Substitutions in a minibinder against very short patch repair endonuclease

Target, a bacterial very short patch repair endonuclease: MAKIKQKNTEPEIIVRHFLYSKGFRYRINLKSLPGSPDIVLPKYKTVIFVHGCFWHGHTCKAGHLPTSNLDYWKLKIEKNIERDRKKNEELEMQGWNVIVVWQCEVKTLKNRHQRLFTLVLEIMNNKMKTL

Starting minibinder, 91 residues: DDDEESEAQASLRKFESKAIKLLKKFIKEVKASGASNKERKAQLKAKLFEQIMQVMAEIADEIDDPEEKAAFKEQADKTIDEVRELFKSAN

This is the structural model for those sequences.
Amino acid sequence: MAKIKQKNTEPEIIVRHFLYSKGFRYRINLKSLPGSPDIVLPKYKTVIFVHGCFWHGHTCKAGHLPTSNLDYWKLKIEKNIERDRKKNEELEMQGWNVIVVWQCEVKTLKNRHQRLFTLVLEIMNNKMKTL
Amino acid sequence: DDDEESEAQASLRKFESKAIKLLKKFIKEVKASGASNKERKAQLKAKLFEQIMQVMAEIADEIDDPEEKAAFKEQADKTIDEVRELFKSAN
Repeated sequence: MAKIKQKNTEPEIIVRHFLYSKGFRYRINLKSLPGSPDIVLPKYKTVIFVHGCFWHGHTCKAGHLPTSNLDYWKLKIEKNIERDRKKNEELEMQGWNVIVVWQCEVKTLKNRHQRLFTLVLEIMNNKMKTL
Repeated sequence: DDDEESEAQASLRKFESKAIKLLKKFIKEVKASGASNKERKAQLKAKLFEQIMQVMAEIADEIDDPEEKAAFKEQADKTIDEVRELFKSAN
């Protein structure tokens, strides 16, 4: 069985390179935090998860379940969604702002530009709240 | 990610980079003014948007092609609206 890549995916790299180019500094895959967030910005008390749309149950086309073996896939994806919710709650209880960037938002050029700009706004908004 | 980029798209990225720098400066100035100074925060917010609008105008003036200029302005307006939404969602 081939392992599903959950670290250093192409969407993660796209997000990291953009943030670095805009002067943000971060840690990646910080395992001491719930869910081992893909990107951690301590200065902004913010964590970013870059989610694959299928595995994390996004509502976009890429998140649609296969028609074959639907009960198996539905249960598996529902467990992932619940795990994500729990980890996000744990992070929020520790004072972290949690941002999710979906694969479909950045993998194609059509929406990448706008999503990455709004991501910066979401990061900066949290900084303003902590002033 | 070798897609050809239009002049309007390149100008938008330049605008966004400058807007991010202005936002970072704004955050520093608000921090220095203290949380209890609502009038100063409002003044700094007004100054921020004046500076953003000036940057948009300056970049638009560098674009010779009327169609590219119009495309840039349309996208830059959406960007400015997103910045306005930032201040509404800060609650």

The site lay mainly along a target helix bearing H113, F117, V120, L121, M124 and M128, with K22 and F24 alongside and L131 in the loop beyond. Binder helix 1 covered it from R13 to K31, while helix 3 added T79, E82, V83, L86 and F87. Nothing here was measured: the structures were predicted, and each effect on binding is a computational judgment of the modelled interface. Each round was built on the best design so far, the incumbent, and compared with it.

Round 1 made A35->F, and the predicted effect was neutral. In a binder loop, alanine had only grazed target L131, whereas phenylalanine rested against it. Extra nonpolar contact at this edge of the site seemed to be worth little, and the starting design stayed.

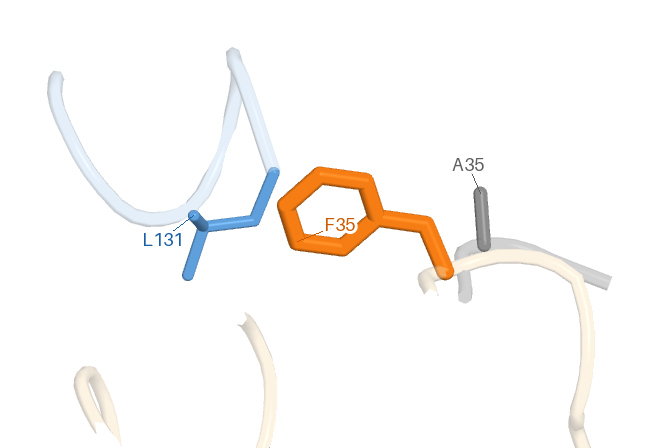
A35->F beside target L131, with the old side chain in gray, the new one in orange and the target in blue. Each close-up shows one of several predicted models, with close polar atoms joined by dashes; the text goes by what most predictions agree on, which may be fewer bonds.

Round 2, K24->E/L86->P, was computed to be strongly unfavorable. In helix 1, K24 had hydrogen-bonded to the backbone of target K22 and lain against F24 and M124; in helix 3, L86 had met target L121 and N125. The variant could not be placed reliably on the target. Proline disrupts helices and glutamate reversed a charge, so either could have been responsible.

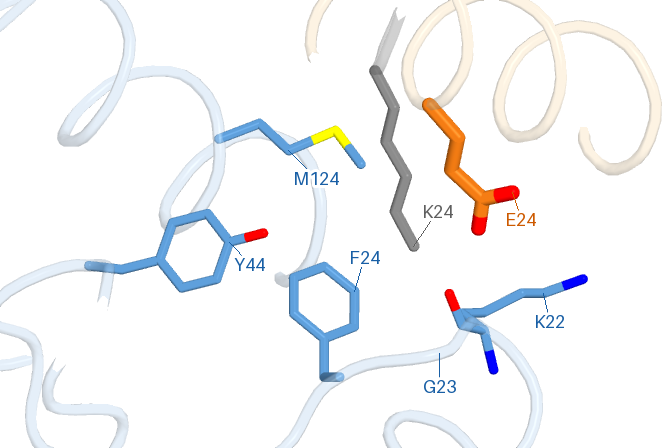
K24->E with target K22, G23, F24, Y44 and M124.

Round 3 tried D1->N, which left expected affinity about the same. The binder's first residue traded a salt bridge with target R112 for a glancing touch on L109, and binder V83 lost contact with target L121. A salt bridge on a flexible terminus probably contributed little.

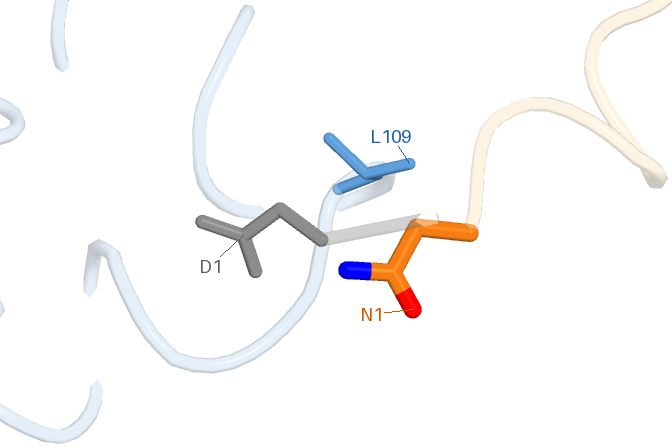
D1->N near target L109, with the old binder superimposed on the new pose.

In round 4, D3->N/R13->I was about as likely to bind as the incumbent, by the model. Loop position 3 had no lasting target contact in either form, and isoleucine in helix 1 leaned on target H113 as arginine had. Binder L86 and A90 gained contact with target M128, and binder S89 a hydrogen bond to N125, without evident benefit.

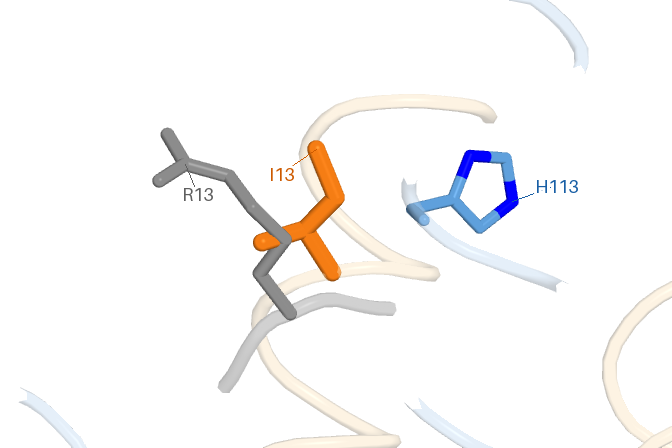
R13->I beside target H113.

Round 5 introduced L12->M/K31->M in helix 1 and was computed to be neutral. Position 12 lost its faint contact with target H113. Methionine at 31 lay against target K127 and L131, removing the positive charge that had sat near K127. That repulsion may have been weak, as it often is between solvent-exposed lysines.

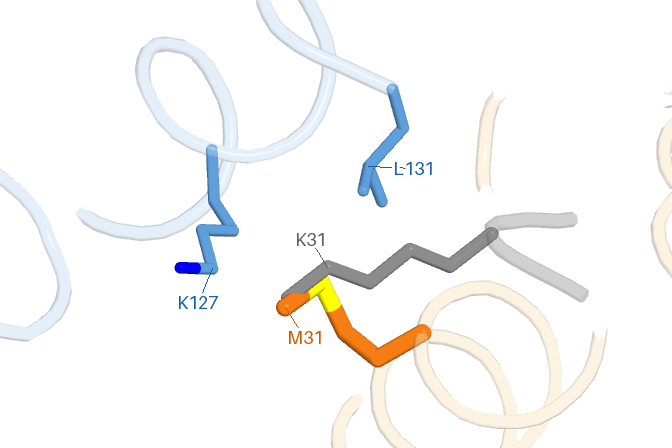
K31->M with target K127 and L131.

For round 6, E16->P/L23->V, the predicted effect was strongly negative. These helix 1 residues had contacted target F117 and M124, respectively, and no dependable binding arrangement emerged for the variant. Proline lacks the amide hydrogen a helix needs, and valine is shorter and less suited to helices than leucine. Both could have disturbed the main binding helix.

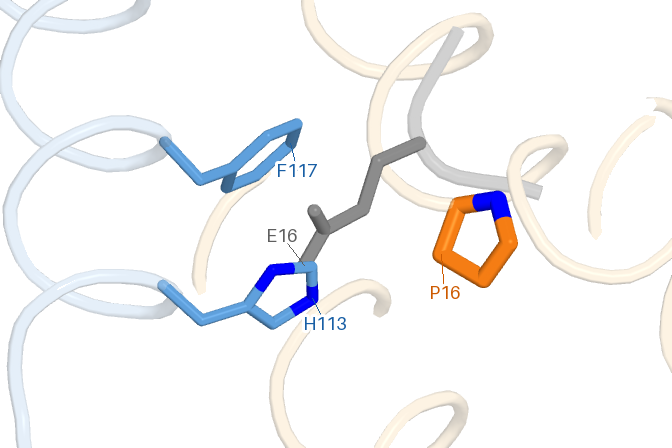
E16->P near target H113 and F117, with the variant superimposed on the earlier design's pose.

Round 7, L12->I/E82->R, made no appreciable difference to predicted binding. Isoleucine at 12 had no steady partner. In helix 3, glutamate had rested on target T118, while arginine only brushed T118 and L121, and binder S89 gained a hydrogen bond to target N125. Tolerance of a charge reversal suggested that position 82 was peripheral. The starting design remained the incumbent.

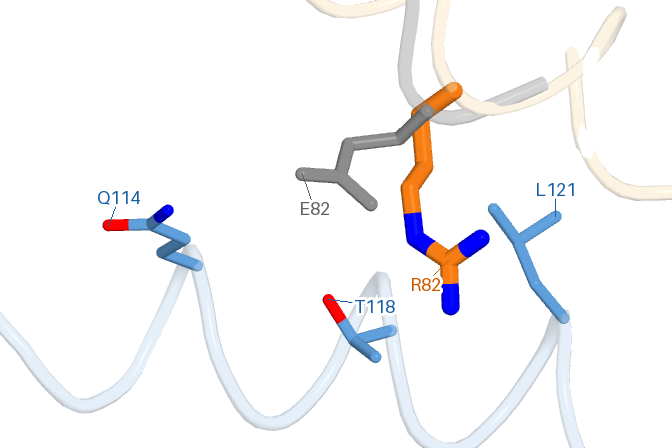
E82->R with target Q114, T118 and L121.

Round 8 made K24->H, which was expected to enhance affinity greatly. Histidine kept the hydrogen bond to the backbone of target K22 and the contacts with F24 and M124. Elsewhere, binder I27 gained target L131 and binder L86 gained M128. Since its own partners were unchanged, the reason is uncertain, but a compact, largely neutral ring may fit between these nonpolar residues better than a flexible, charged lysine. This variant became the incumbent.

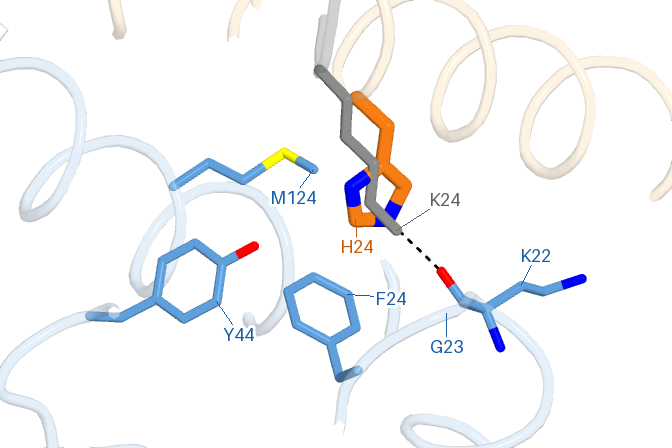
K24->H among target K22, G23, F24, Y44 and M124.

Round 9 tested Q9->W/R13->H, and the variant was less likely to bind, by the model. Early in helix 1, glutamine had skimmed target K110, whereas tryptophan lay on H113. Histidine at 13 retained the packing and hydrogen bond that arginine made with H113 in the incumbent, and binder E16 gained both kinds of contact there too. The added contacts did not explain the decline, though crowding around H113 is possible.

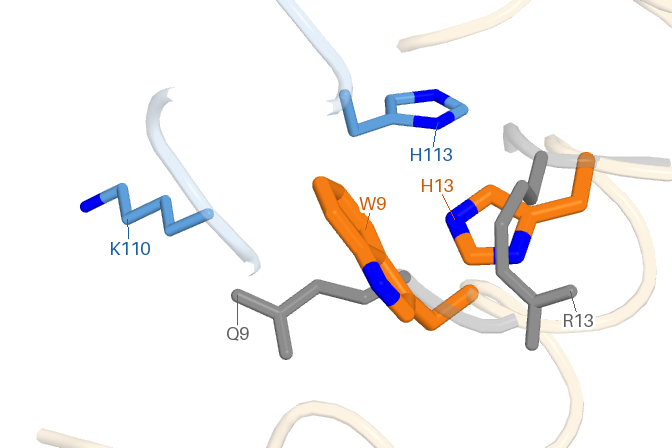
Q9->W/R13->H with target K110 and H113.

In round 10, H24->W was computed to be highly unfavorable. Tryptophan preserved the hydrogen bond to target K22 and the packing with F24 and M124, and also reached Y44. An aromatic hydrogen-bond donor was thus not enough. The larger ring may have been too bulky for helix 1 to seat well, and histidine stayed.

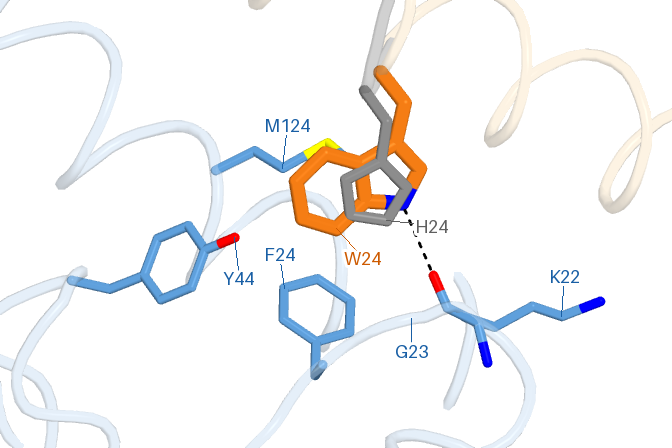
H24->W among target K22, G23, F24, Y44 and M124.

Round 11 tried I27->L, with a neutral predicted effect. This helix 1 position kept target M124 and exchanged L131 for K127 and M128. Binder K31 was no longer close to target K127, and binder L86 lost L121. Either aliphatic shape appeared adequate, and the incumbent kept its isoleucine.

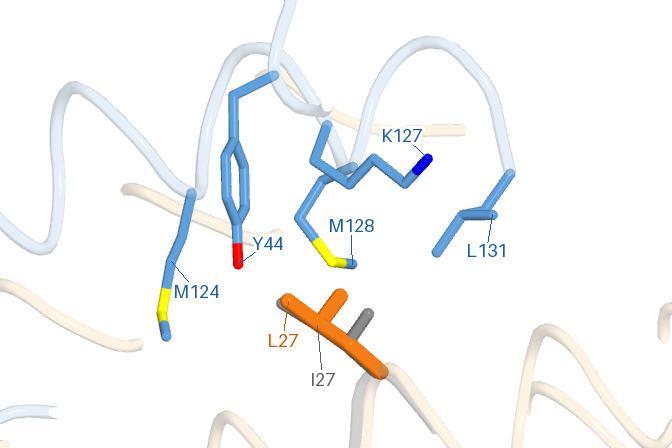
I27->L with target Y44, M124, K127, M128 and L131.

Round 12, E16->H, was expected to reduce affinity. Histidine lay against target F117 just as glutamate had, and binder K31 gained contact with target L131. Placing a ring beside F117 brought no advantage, and the contacts gave no clear reason for the loss.

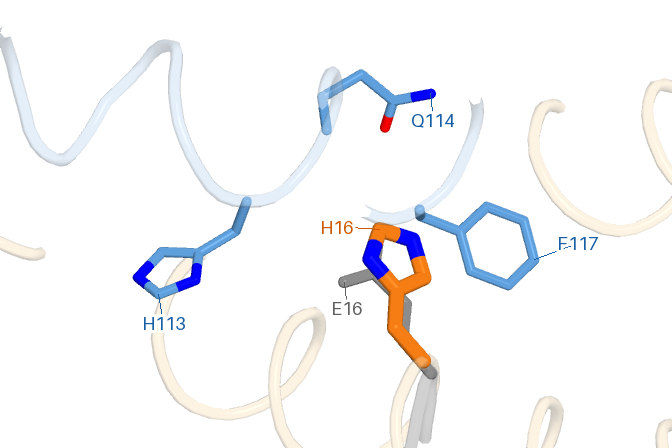
E16->H with target H113, Q114 and F117.

Round 13 made E74->A/L86->A in helix 3, and the predicted effect was positive. Position 74 had no steady target contact before or after. Leucine at 86 had touched target L121, N125 and M128, while alanine reached only L121. Binder V30 gained target M128 and binder F87 gained M124, although I27 lost L131. A smaller side chain may have let its neighbors settle closer, and alanine favors helices, but neither substitution was tested alone. Both were carried forward.

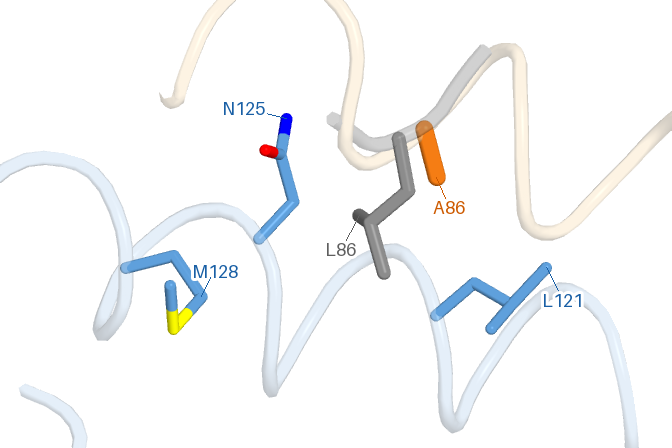
L86->A with target L121, N125 and M128.

In round 14, D2->P was computed to change little and was not kept. Neither residue held a contact with the target, and in the terminal loop proline had no helix to break.

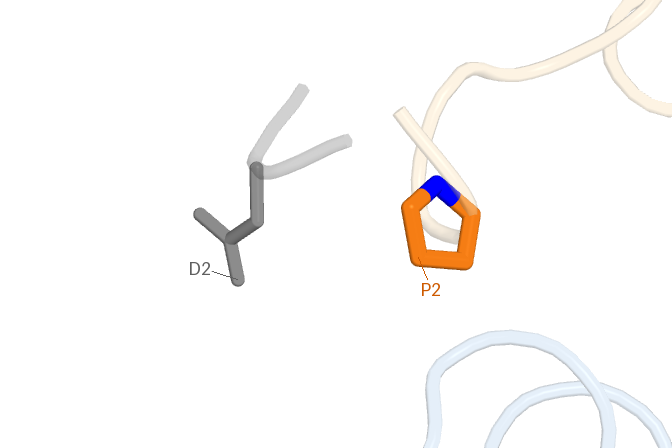
D2->P with the old binder superimposed on the new pose and no target residue near enough to show.

Round 15, E16->D/V83->Y, left the binder far less likely to bind, by the model. Aspartate kept target F117 and added a hydrogen bond to H113. Tyrosine in helix 3 met target F117 and L121, as valine had. However, binder V30, A86 and F87 lost their respective contacts with target M128, L121 and M124. Tyrosine may have wedged the surfaces apart, though aspartate's poor helix propensity could also have mattered.

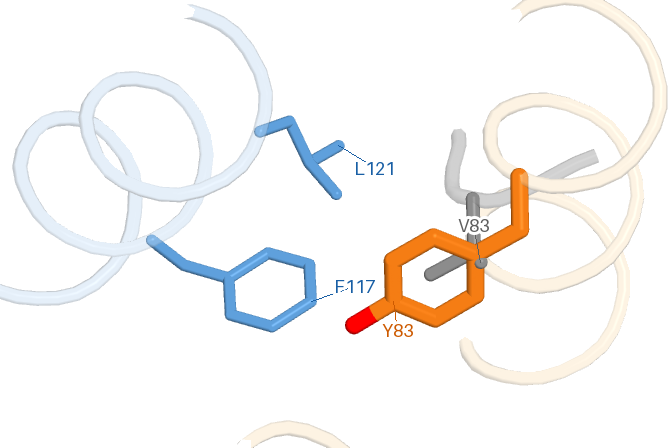
V83->Y with target F117 and L121.

Round 16 combined K31->L/K41->S, for a negative predicted effect. Leucine at 31 kept target L131 and replaced the like-charge approach to K127 with packing. In helix 2, K41 had hydrogen-bonded to the backbone of target L131, and serine made no lasting contact. Because removing the charge at 31 was tolerated in round 5, the lost hydrogen bond was the likelier cause, though it was not isolated.

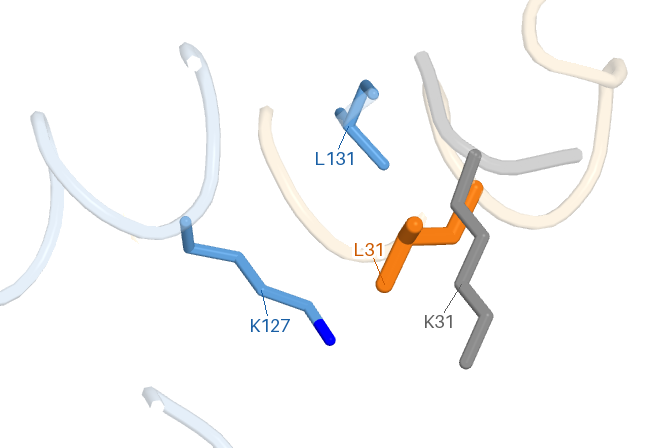
K31->L with target K127 and L131.

Round 17 tried R13->V/E16->H, and expected affinity was essentially unchanged. Valine maintained contact with target H113 and histidine with F117, which binder A19 now touched as well. E16->H alone had been unfavorable in round 12, so valine or the intervening alanines may have offset its cost. The pair was not adopted.

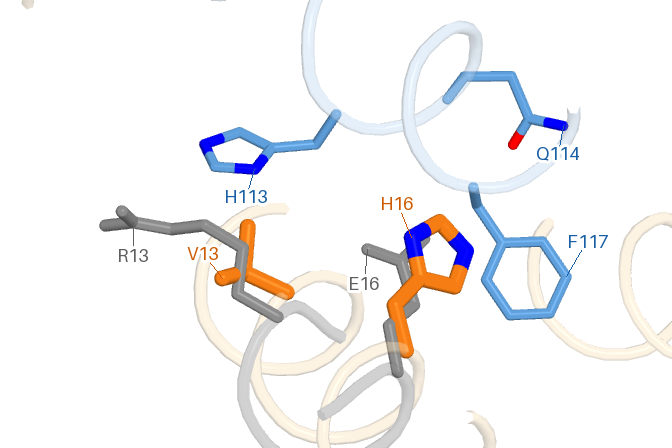
R13->V/E16->H with target H113, Q114 and F117.

Round 18, E16->Q/T79->N, was computed to be favorable. Position 16 in helix 1 and position 79 in helix 3 both bordered target F117 before and after, and binder A86 lost contact with target L121. The contacts alone did not account for the gain. Neutral amides may suit the rim of a partly buried phenyl ring, but the credit belongs to the pair, which entered the incumbent.

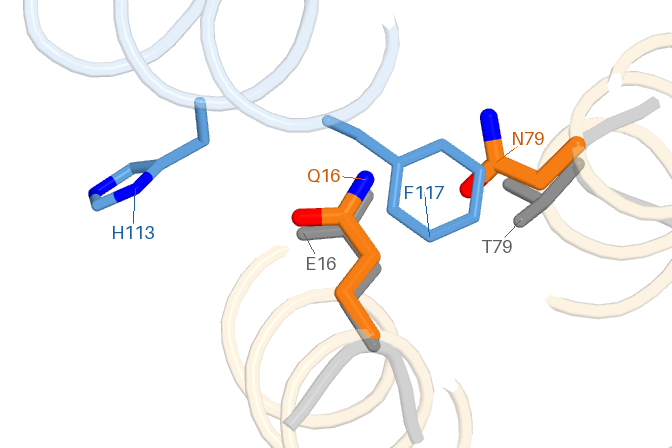
E16->Q/T79->N with target H113 and F117.

Round 19 made Q9->D/R13->V, and the predicted effect was negligible. Aspartate gave up a marginal contact with target K110, and valine took over arginine's packing against H113. Binder D3 reached target T108 and binder Q16 hydrogen-bonded to the backbone of H113. Position 13 again seemed not to need its charge, and the incumbent stood.

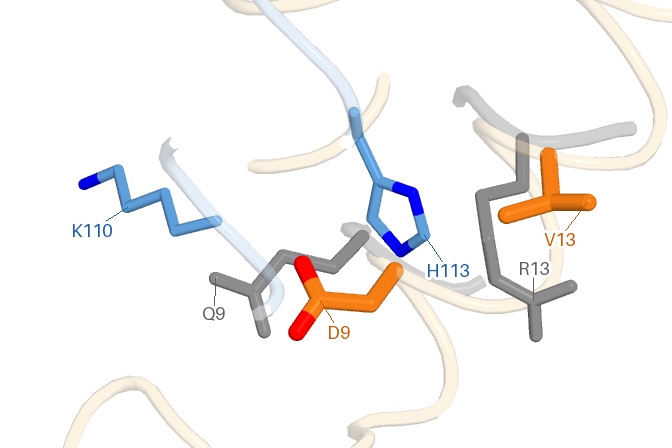
Q9->D/R13->V with target K110 and H113.

The best design overall came from round 18 and carried E16->Q/K24->H/E74->A/T79->N/L86->A. Its interface was confidently predicted, and it was far more likely to bind than the starting design, by the model.

Final sequence: DDDEESEAQASLRKFQSKAIKLLHKFIKEVKASGASNKERKAQLKAKLFEQIMQVMAEIADEIDDPEEKAAFKAQADKNIDEVREAFKSAN

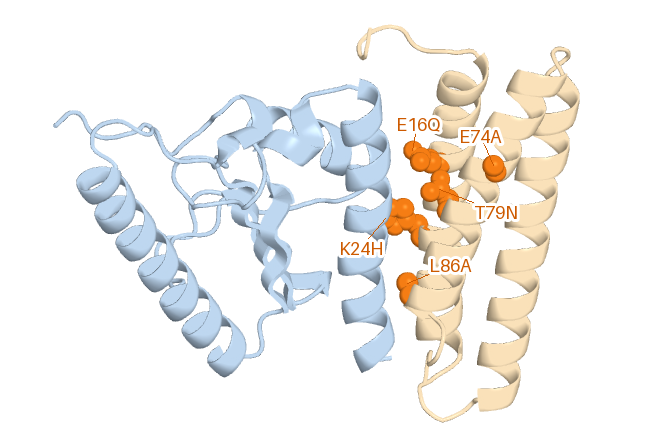
The final complex, with the target in pale blue, the binder in pale orange and side chains that differ from the start as orange spheres.

The predictions favor a binder that lays two intact helices along the target's nonpolar strip from F117 to L131. Binder I20, L23, F26, I27 and V30 in helix 1, with V83 and F87 in helix 3, supply the hydrophobic surface, and leucine also serves at 27. The clearest preference is for histidine at binder position 24, over both lysine and tryptophan, where it bonds to the backbone of target K22 beside F24 and M124. Around this core, the favored design has the paired amides Q16 and N79 at target F117, alanines together at 74 and 86, S17 bonding to target K22, and a long donor, K41, reaching the backbone of target L131. The binder's first few residues and positions 12, 13, 35 and 82 appear more permissive.

The predictions argue against tryptophan at 24 and, on the less certain evidence of paired substitutions, against proline within either binding helix, bulky aromatics at 9 or 83, and shortening K41. They favor side chains that fit the available space, since added contacts alone often brought no computed gain.